An arginine sits in a loop of this carbon-nitrogen hydrolase family protein from Actinomycetes, a long, charged side chain beside strands rich in valine, leucine and isoleucine. That surface was the target for a 63-residue minibinder. Nobody measured binding here: every structure and outcome was predicted by computer.

Target sequence: MLVHASLYERADAADGLGYNTAILVSPSGELVGRTRKLHIPVTAGYYEDTYFRPGPAENAYPVYRPAELDGAAVGMPTCWDEWFPEVSRMYSLAGAEILVYPTAIGSEPAFPSFDTQPLWQHVIVGNGITAGTFMVVPNRFGDEGTVNFYGSSFISDPYGRILAQAPRDAPAVLVADLDLEQRKDWLDLFPFNTTRRPDTYARLAAPVDTSRPHGSEAS

Starting binder: SSRKLSYPNGVRVVLLAKHVRSIREAFEAAKEAFPDVDDSDFNDDSPYARAPGGFIVVIILRR

In the starting model, the binder's first strand made backbone hydrogen bonds along target residues A172 to L178, and its second paired with target L2 and H4. A binder helix rested on target M1 and V3, while a loop covered the region around target P27.

## Mutant 1: V11I+F34D

V11I+F34D ranked higher than the start and became the working design. In the first strand, V11 had touched target L178 and L180. Isoleucine, one carbon larger, kept both and also reached L69 and A72. Loop position 34 had no lasting target contact in either form. Fuller hydrophobic packing is a possible explanation, but neither mutation can be credited alone.

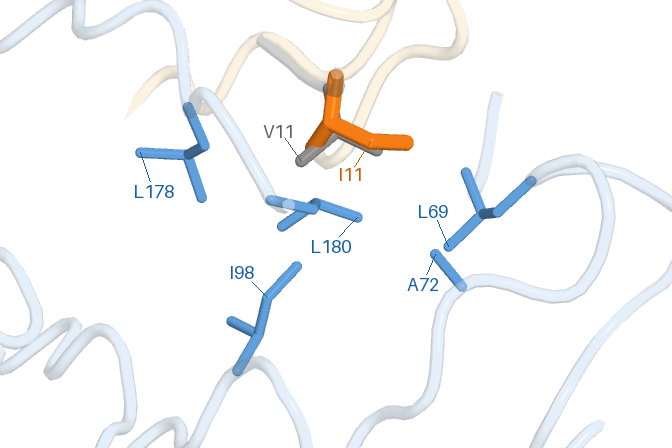
V11I among target L69, A72, I98, L178 and L180, with the old side chain gray, the new one orange and target residues blue. Dashes in these pictures mark polar contacts in a single prediction; a bond that most other predictions lack is treated as absent in the text.

## Mutant 2: Y48Q

The predicted effect of Y48Q was negative. The binder's loop tyrosine had lain against target I23, V25, G29 and L31, whereas glutamine reached only the first two. A broad aromatic ring probably covered this hydrophobic patch better than a flexible, polar amide.

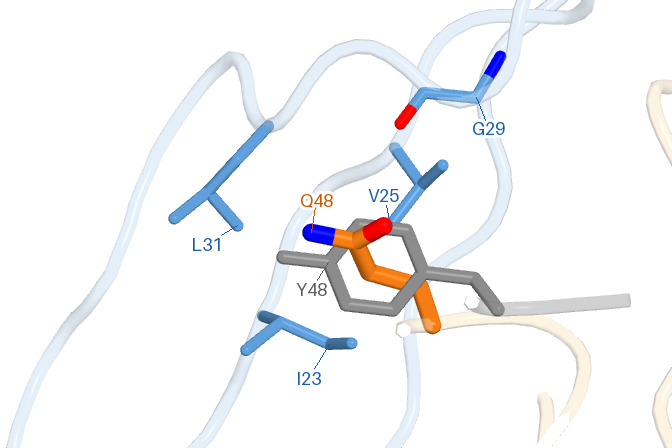
Y48Q beside target I23, V25, G29 and L31.

## Mutant 3: N43I

N43I ranked lower than the working design. Both loop residues touched target S28 and made a backbone hydrogen bond to P27, but only asparagine also bonded to the backbone of S28. Isoleucine's side chain cannot do that, which may explain the drop. Binder F55 also lost contacts.

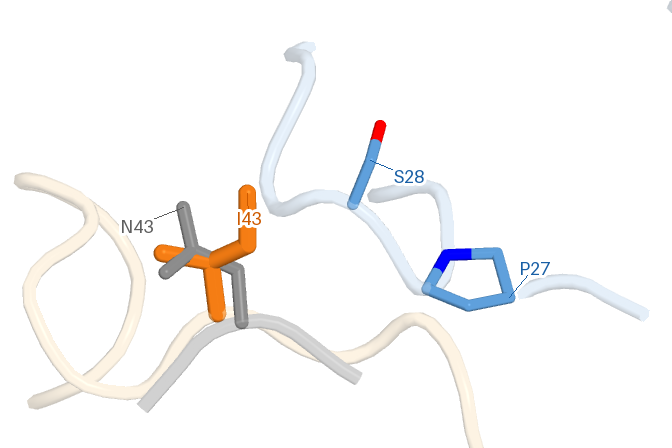
N43I next to target P27 and S28.

## Mutant 4: I11F+I59M

Together, I11F+I59M had a negative predicted effect. F11 preserved the backbone bond to target L178 but no longer packed against that residue. In the second strand, I59 had bonded to target L2 and touched L69, while methionine only grazed M1 and L2. Both mutations removed a beta-branched side chain, a shape that suits strands, and either could have been responsible.

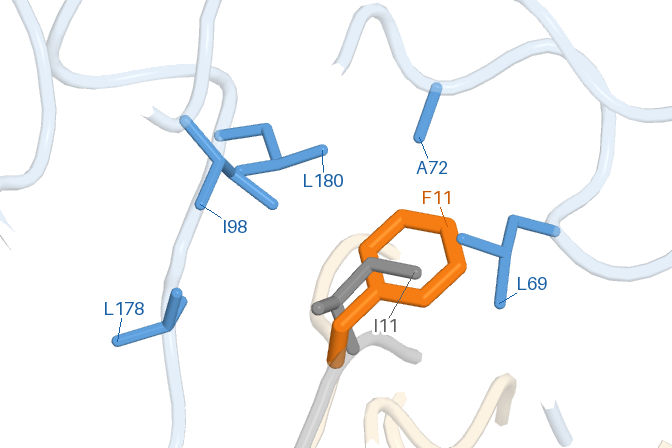
I11F with target L69, A72, I98, L178 and L180.

## Mutant 5: N9G

N9G left the ranking about the same and was not kept. Neither asparagine nor glycine held a steady target contact from this binder loop, so removing the side chain apparently cost little.

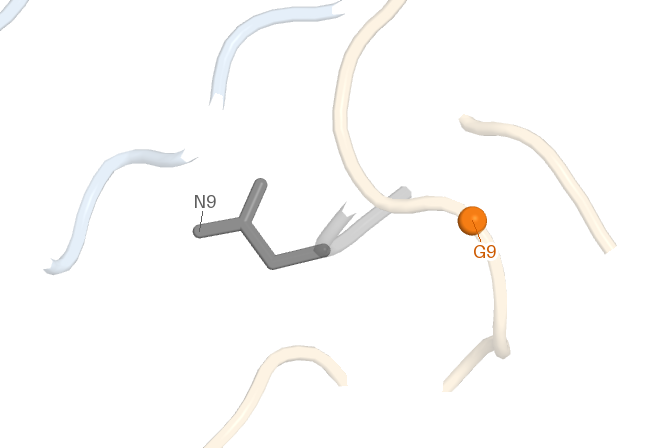
N9G, with the old binder overlaid on the new pose and no target residue near enough to draw.

## Mutant 6: N9I+A17I

The N9I+A17I mutant ranked lower. Position 9 still made no lasting contact. At the end of the first strand, A17 had touched target A172 and bonded to its backbone. Isoleucine met P138 and N139 instead, and the binder shifted. The extra bulk may have disrupted strand pairing, although A17I was not tested alone.

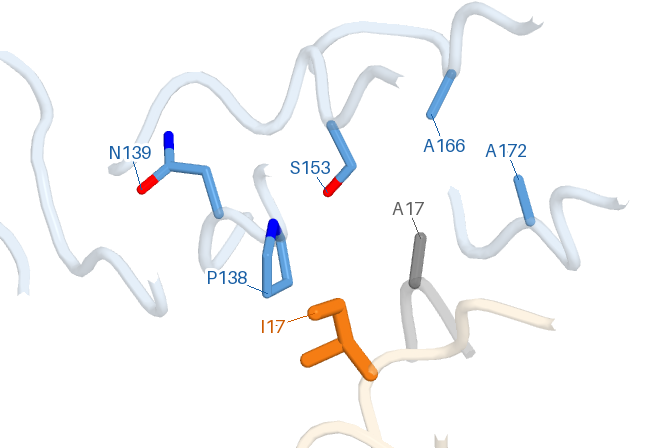
A17I amid target P138, N139, S153, A166 and A172.

## Mutant 7: L15F

L15F had a strongly negative predicted effect. From the first strand, leucine had nestled against target V137, P138, S153, I155 and L174. Phenylalanine retained all but V137, yet the binder moved, and its I11, K18 and I23 each lost packing. The pocket seemed unable to take a rigid ring without disturbing distant parts of the interface.

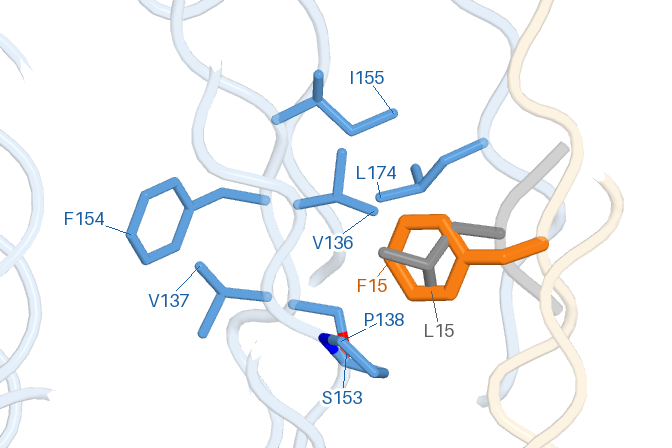
L15F surrounded by target residues including V137, P138, S153, I155 and L174.

## Mutant 8: N9Y

With N9Y, the predicted effect was neutral, and asparagine stayed. Even a large aromatic side chain found no steady partner on the target. Like the glycine result, this suggested that the loop position was tolerant of size.

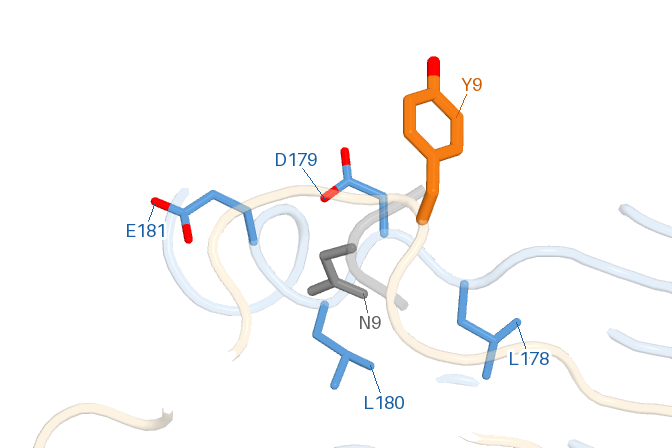
N9Y near target L178, D179, L180 and E181.

## Mutant 9: I23E+Y48E

I23E+Y48E ranked far lower. The binder's helix residue I23 had packed against target V3, which glutamate only brushed. E48 gave up the tyrosine's whole patch of target I23, V25, G29 and L31, making just a glancing contact with L7. Charged groups are costly to bury against hydrophobic surfaces, a likely problem at both positions, though their shares could not be separated.

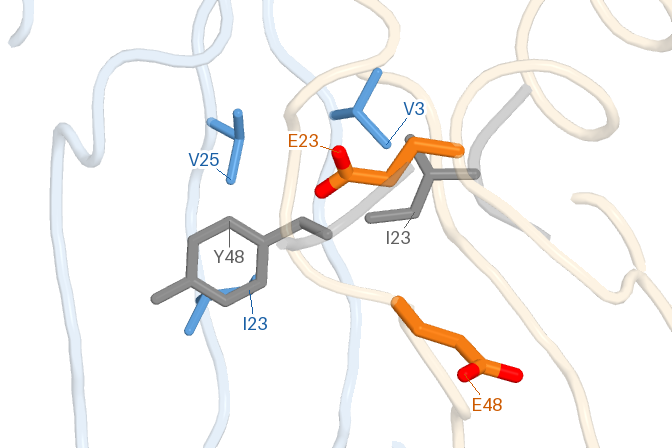
I23E and Y48E with target V3, I23 and V25, the old binder superimposed on the new pose.

## Mutant 10: I56D

The predicted effect of I56D was strongly positive, and it joined V11I+F34D in the working design. Isoleucine in this binder loop had only skimmed target V3, H4 and A5. Aspartate formed a salt bridge with target R140, the arginine beside the strands. Exchanging an underused hydrophobic group for a complementary charge probably drove the gain, although contacts elsewhere changed too.

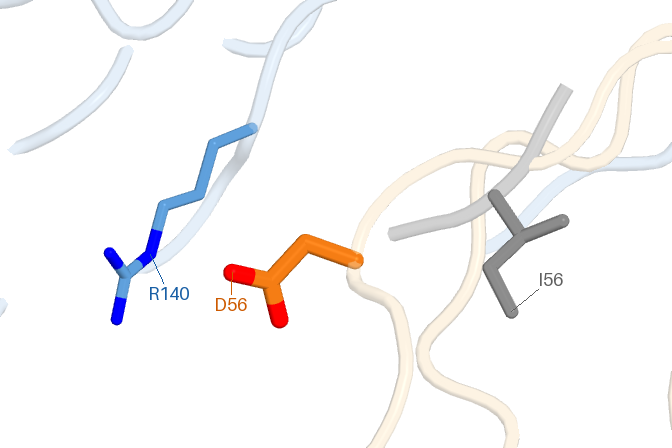
I56D and target R140, with the old binder overlaid on the new pose.

## Mutant 11: S46R

S46R ranked about level with the new working design and was set aside. The loop serine had hardly reached target S28 and G29, while arginine lay against G29 and hydrogen-bonded to its backbone. Meanwhile, binder Y48 gained hydrogen bonds but lost its packing on target I23 and L31, so the changes may have cancelled out.

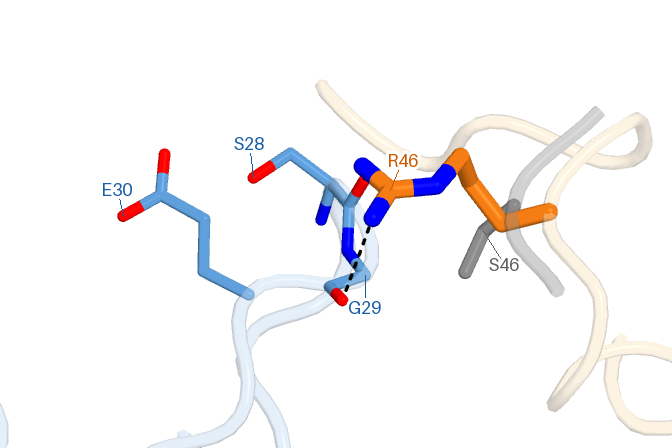
S46R alongside target S28, G29 and E30.

## Mutant 12: D41M+I59H

For D41M+I59H, the predicted effect was large and negative. Loop residue D41 had rested on target P27, which methionine scarcely touched. I59, by now paired with target H4, had packed against V136 and P138. Histidine kept the pairing, added a hydrogen bond to H4 and reached V100, but lost V136. A polar ring may have suited these largely hydrophobic surroundings poorly, though D41M could also have contributed.

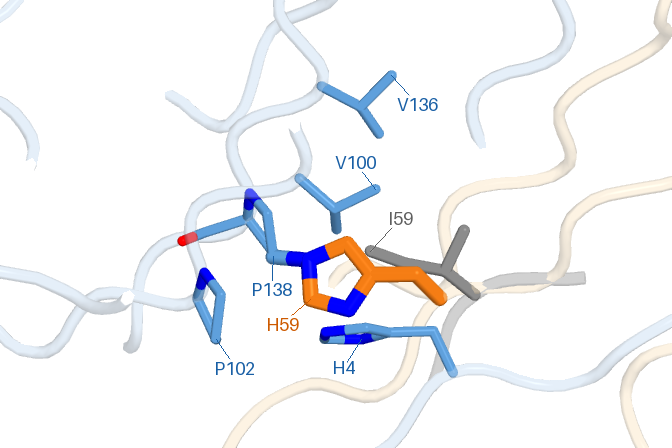
I59H among target H4, V100, P102, V136 and P138.

## Mutant 13: F42I+I60W

F42I+I60W ranked far below the working design. In the binder loop, F42 had packed against target P27, and isoleucine left only a faint contact. In the second strand, I60 had touched target M1, whereas tryptophan met V3. Losing a favorable aromatic contact with proline or adding bulk to the strand could each have mattered.

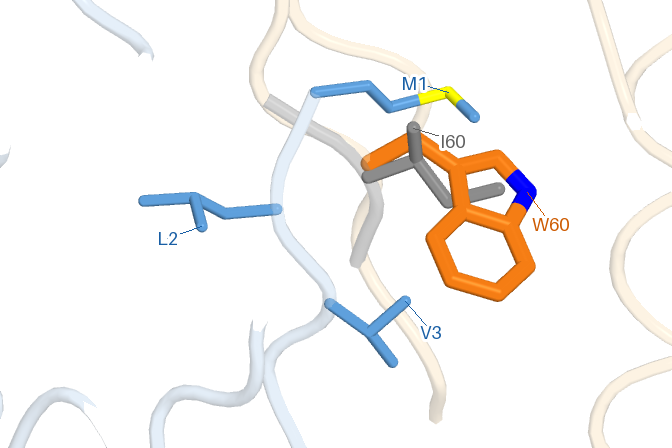
I60W beside target M1, L2 and V3.

## Mutant 14: R63Y

R63Y made little difference to the ranking and was not carried forward. The binder's last residue lost a salt bridge to target D70 and a hydrogen bond to the backbone of L69. Tyrosine still touched both and added E68, so its packing may have compensated.

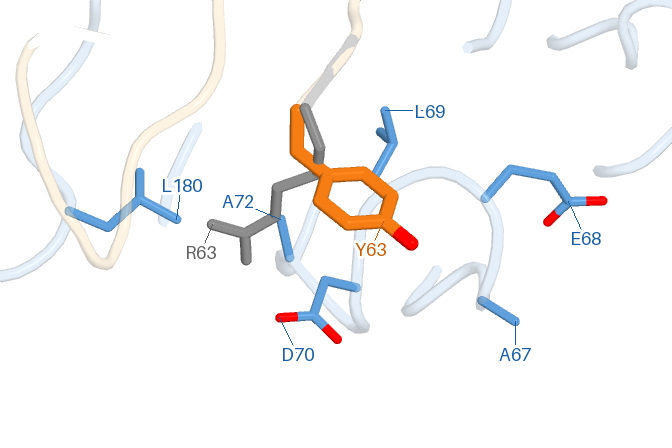
R63Y with nearby target residues, including E68, L69 and D70.

## Mutant 15: V57S

V57S ranked higher and entered the working design. Valine and serine both touched target P138, so the local contacts did not explain the gain. Further along, binder I59 gained packing on target H4, and binder L61 on target I98. Perhaps a smaller loop residue let the second strand settle more closely.

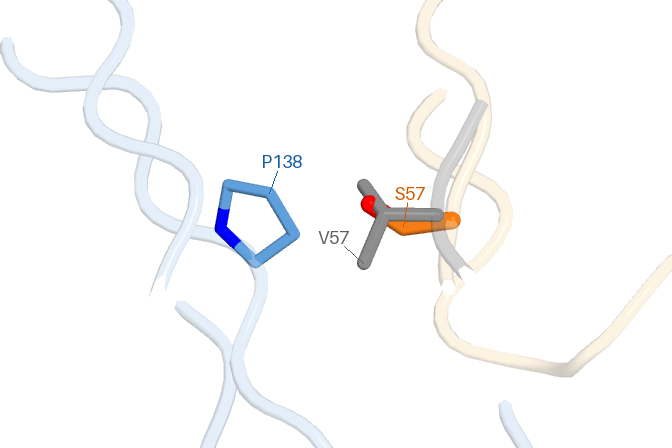
V57S next to target P138.

## Mutant 16: I11V

Reverting with I11V left the ranking essentially unchanged, and isoleucine was retained. Valine lost target L69 and A72 but kept I98, L180 and the backbone bond to L178. Isoleucine's extra reach therefore seemed dispensable in this background, another reason not to credit it alone for the first mutant's gain.

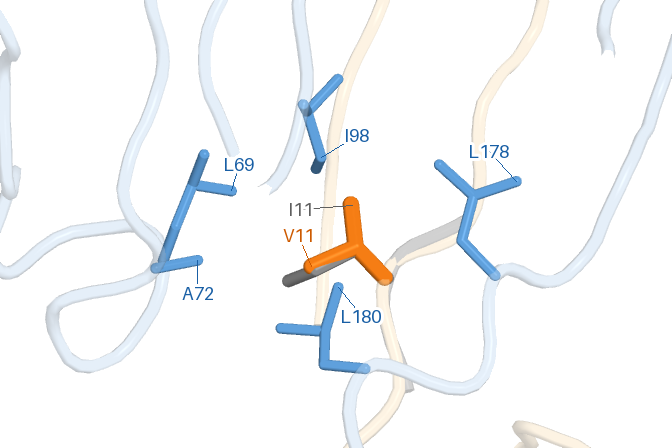
I11V among target L69, A72, I98, L178 and L180.

## The final design

The best design carried V11I+F34D+I56D+V57S. It ranked far higher than the start, and its interface was predicted with confidence.

Final binder: SSRKLSYPNGIRVVLLAKHVRSIREAFEAAKEADPDVDDSDFNDDSPYARAPGGFDSVIILRR

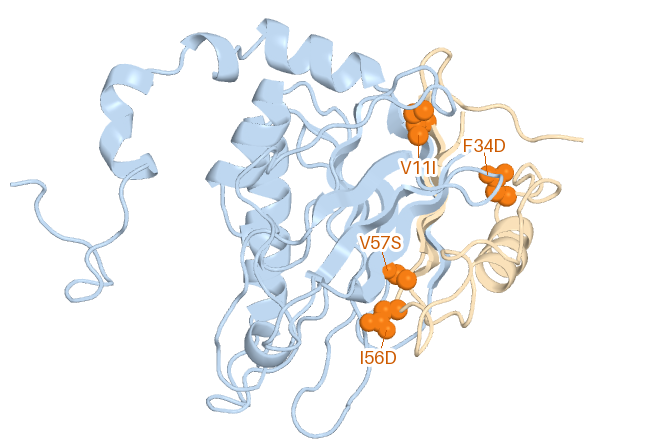
The whole final complex, with the target pale blue, the binder pale orange and side chains that differ from the start as orange spheres.

## What this target wants

The predictions favored a binder that paired a strand with each end of the target chain. In the final model, binder residues 11 to 17 ran along target A172 to L178, while binder I59 and L61 bonded to target H4 and L2. Modest aliphatic side chains were preferred on these strands: isoleucine or valine at 11, leucine at 15 and, judging only from double mutants, alanine at 17 and isoleucine at 59 and 60.

In the binder's loops, the models favored aspartate at 56 facing target R140, a small serine at 57, a hydrogen-bonding asparagine at 43 and tyrosine at 48 over the hydrophobic patch. Paired mutations also tentatively supported keeping binder I23 and F42. Positions 9, 46 and 63 tolerated the single substitutions tried.

The predictions argued against bulkier side chains in the strands, most clearly phenylalanine at 15, and against polar replacements on hydrophobic surfaces. An added charge fared best where the target offered an opposite charge to meet it.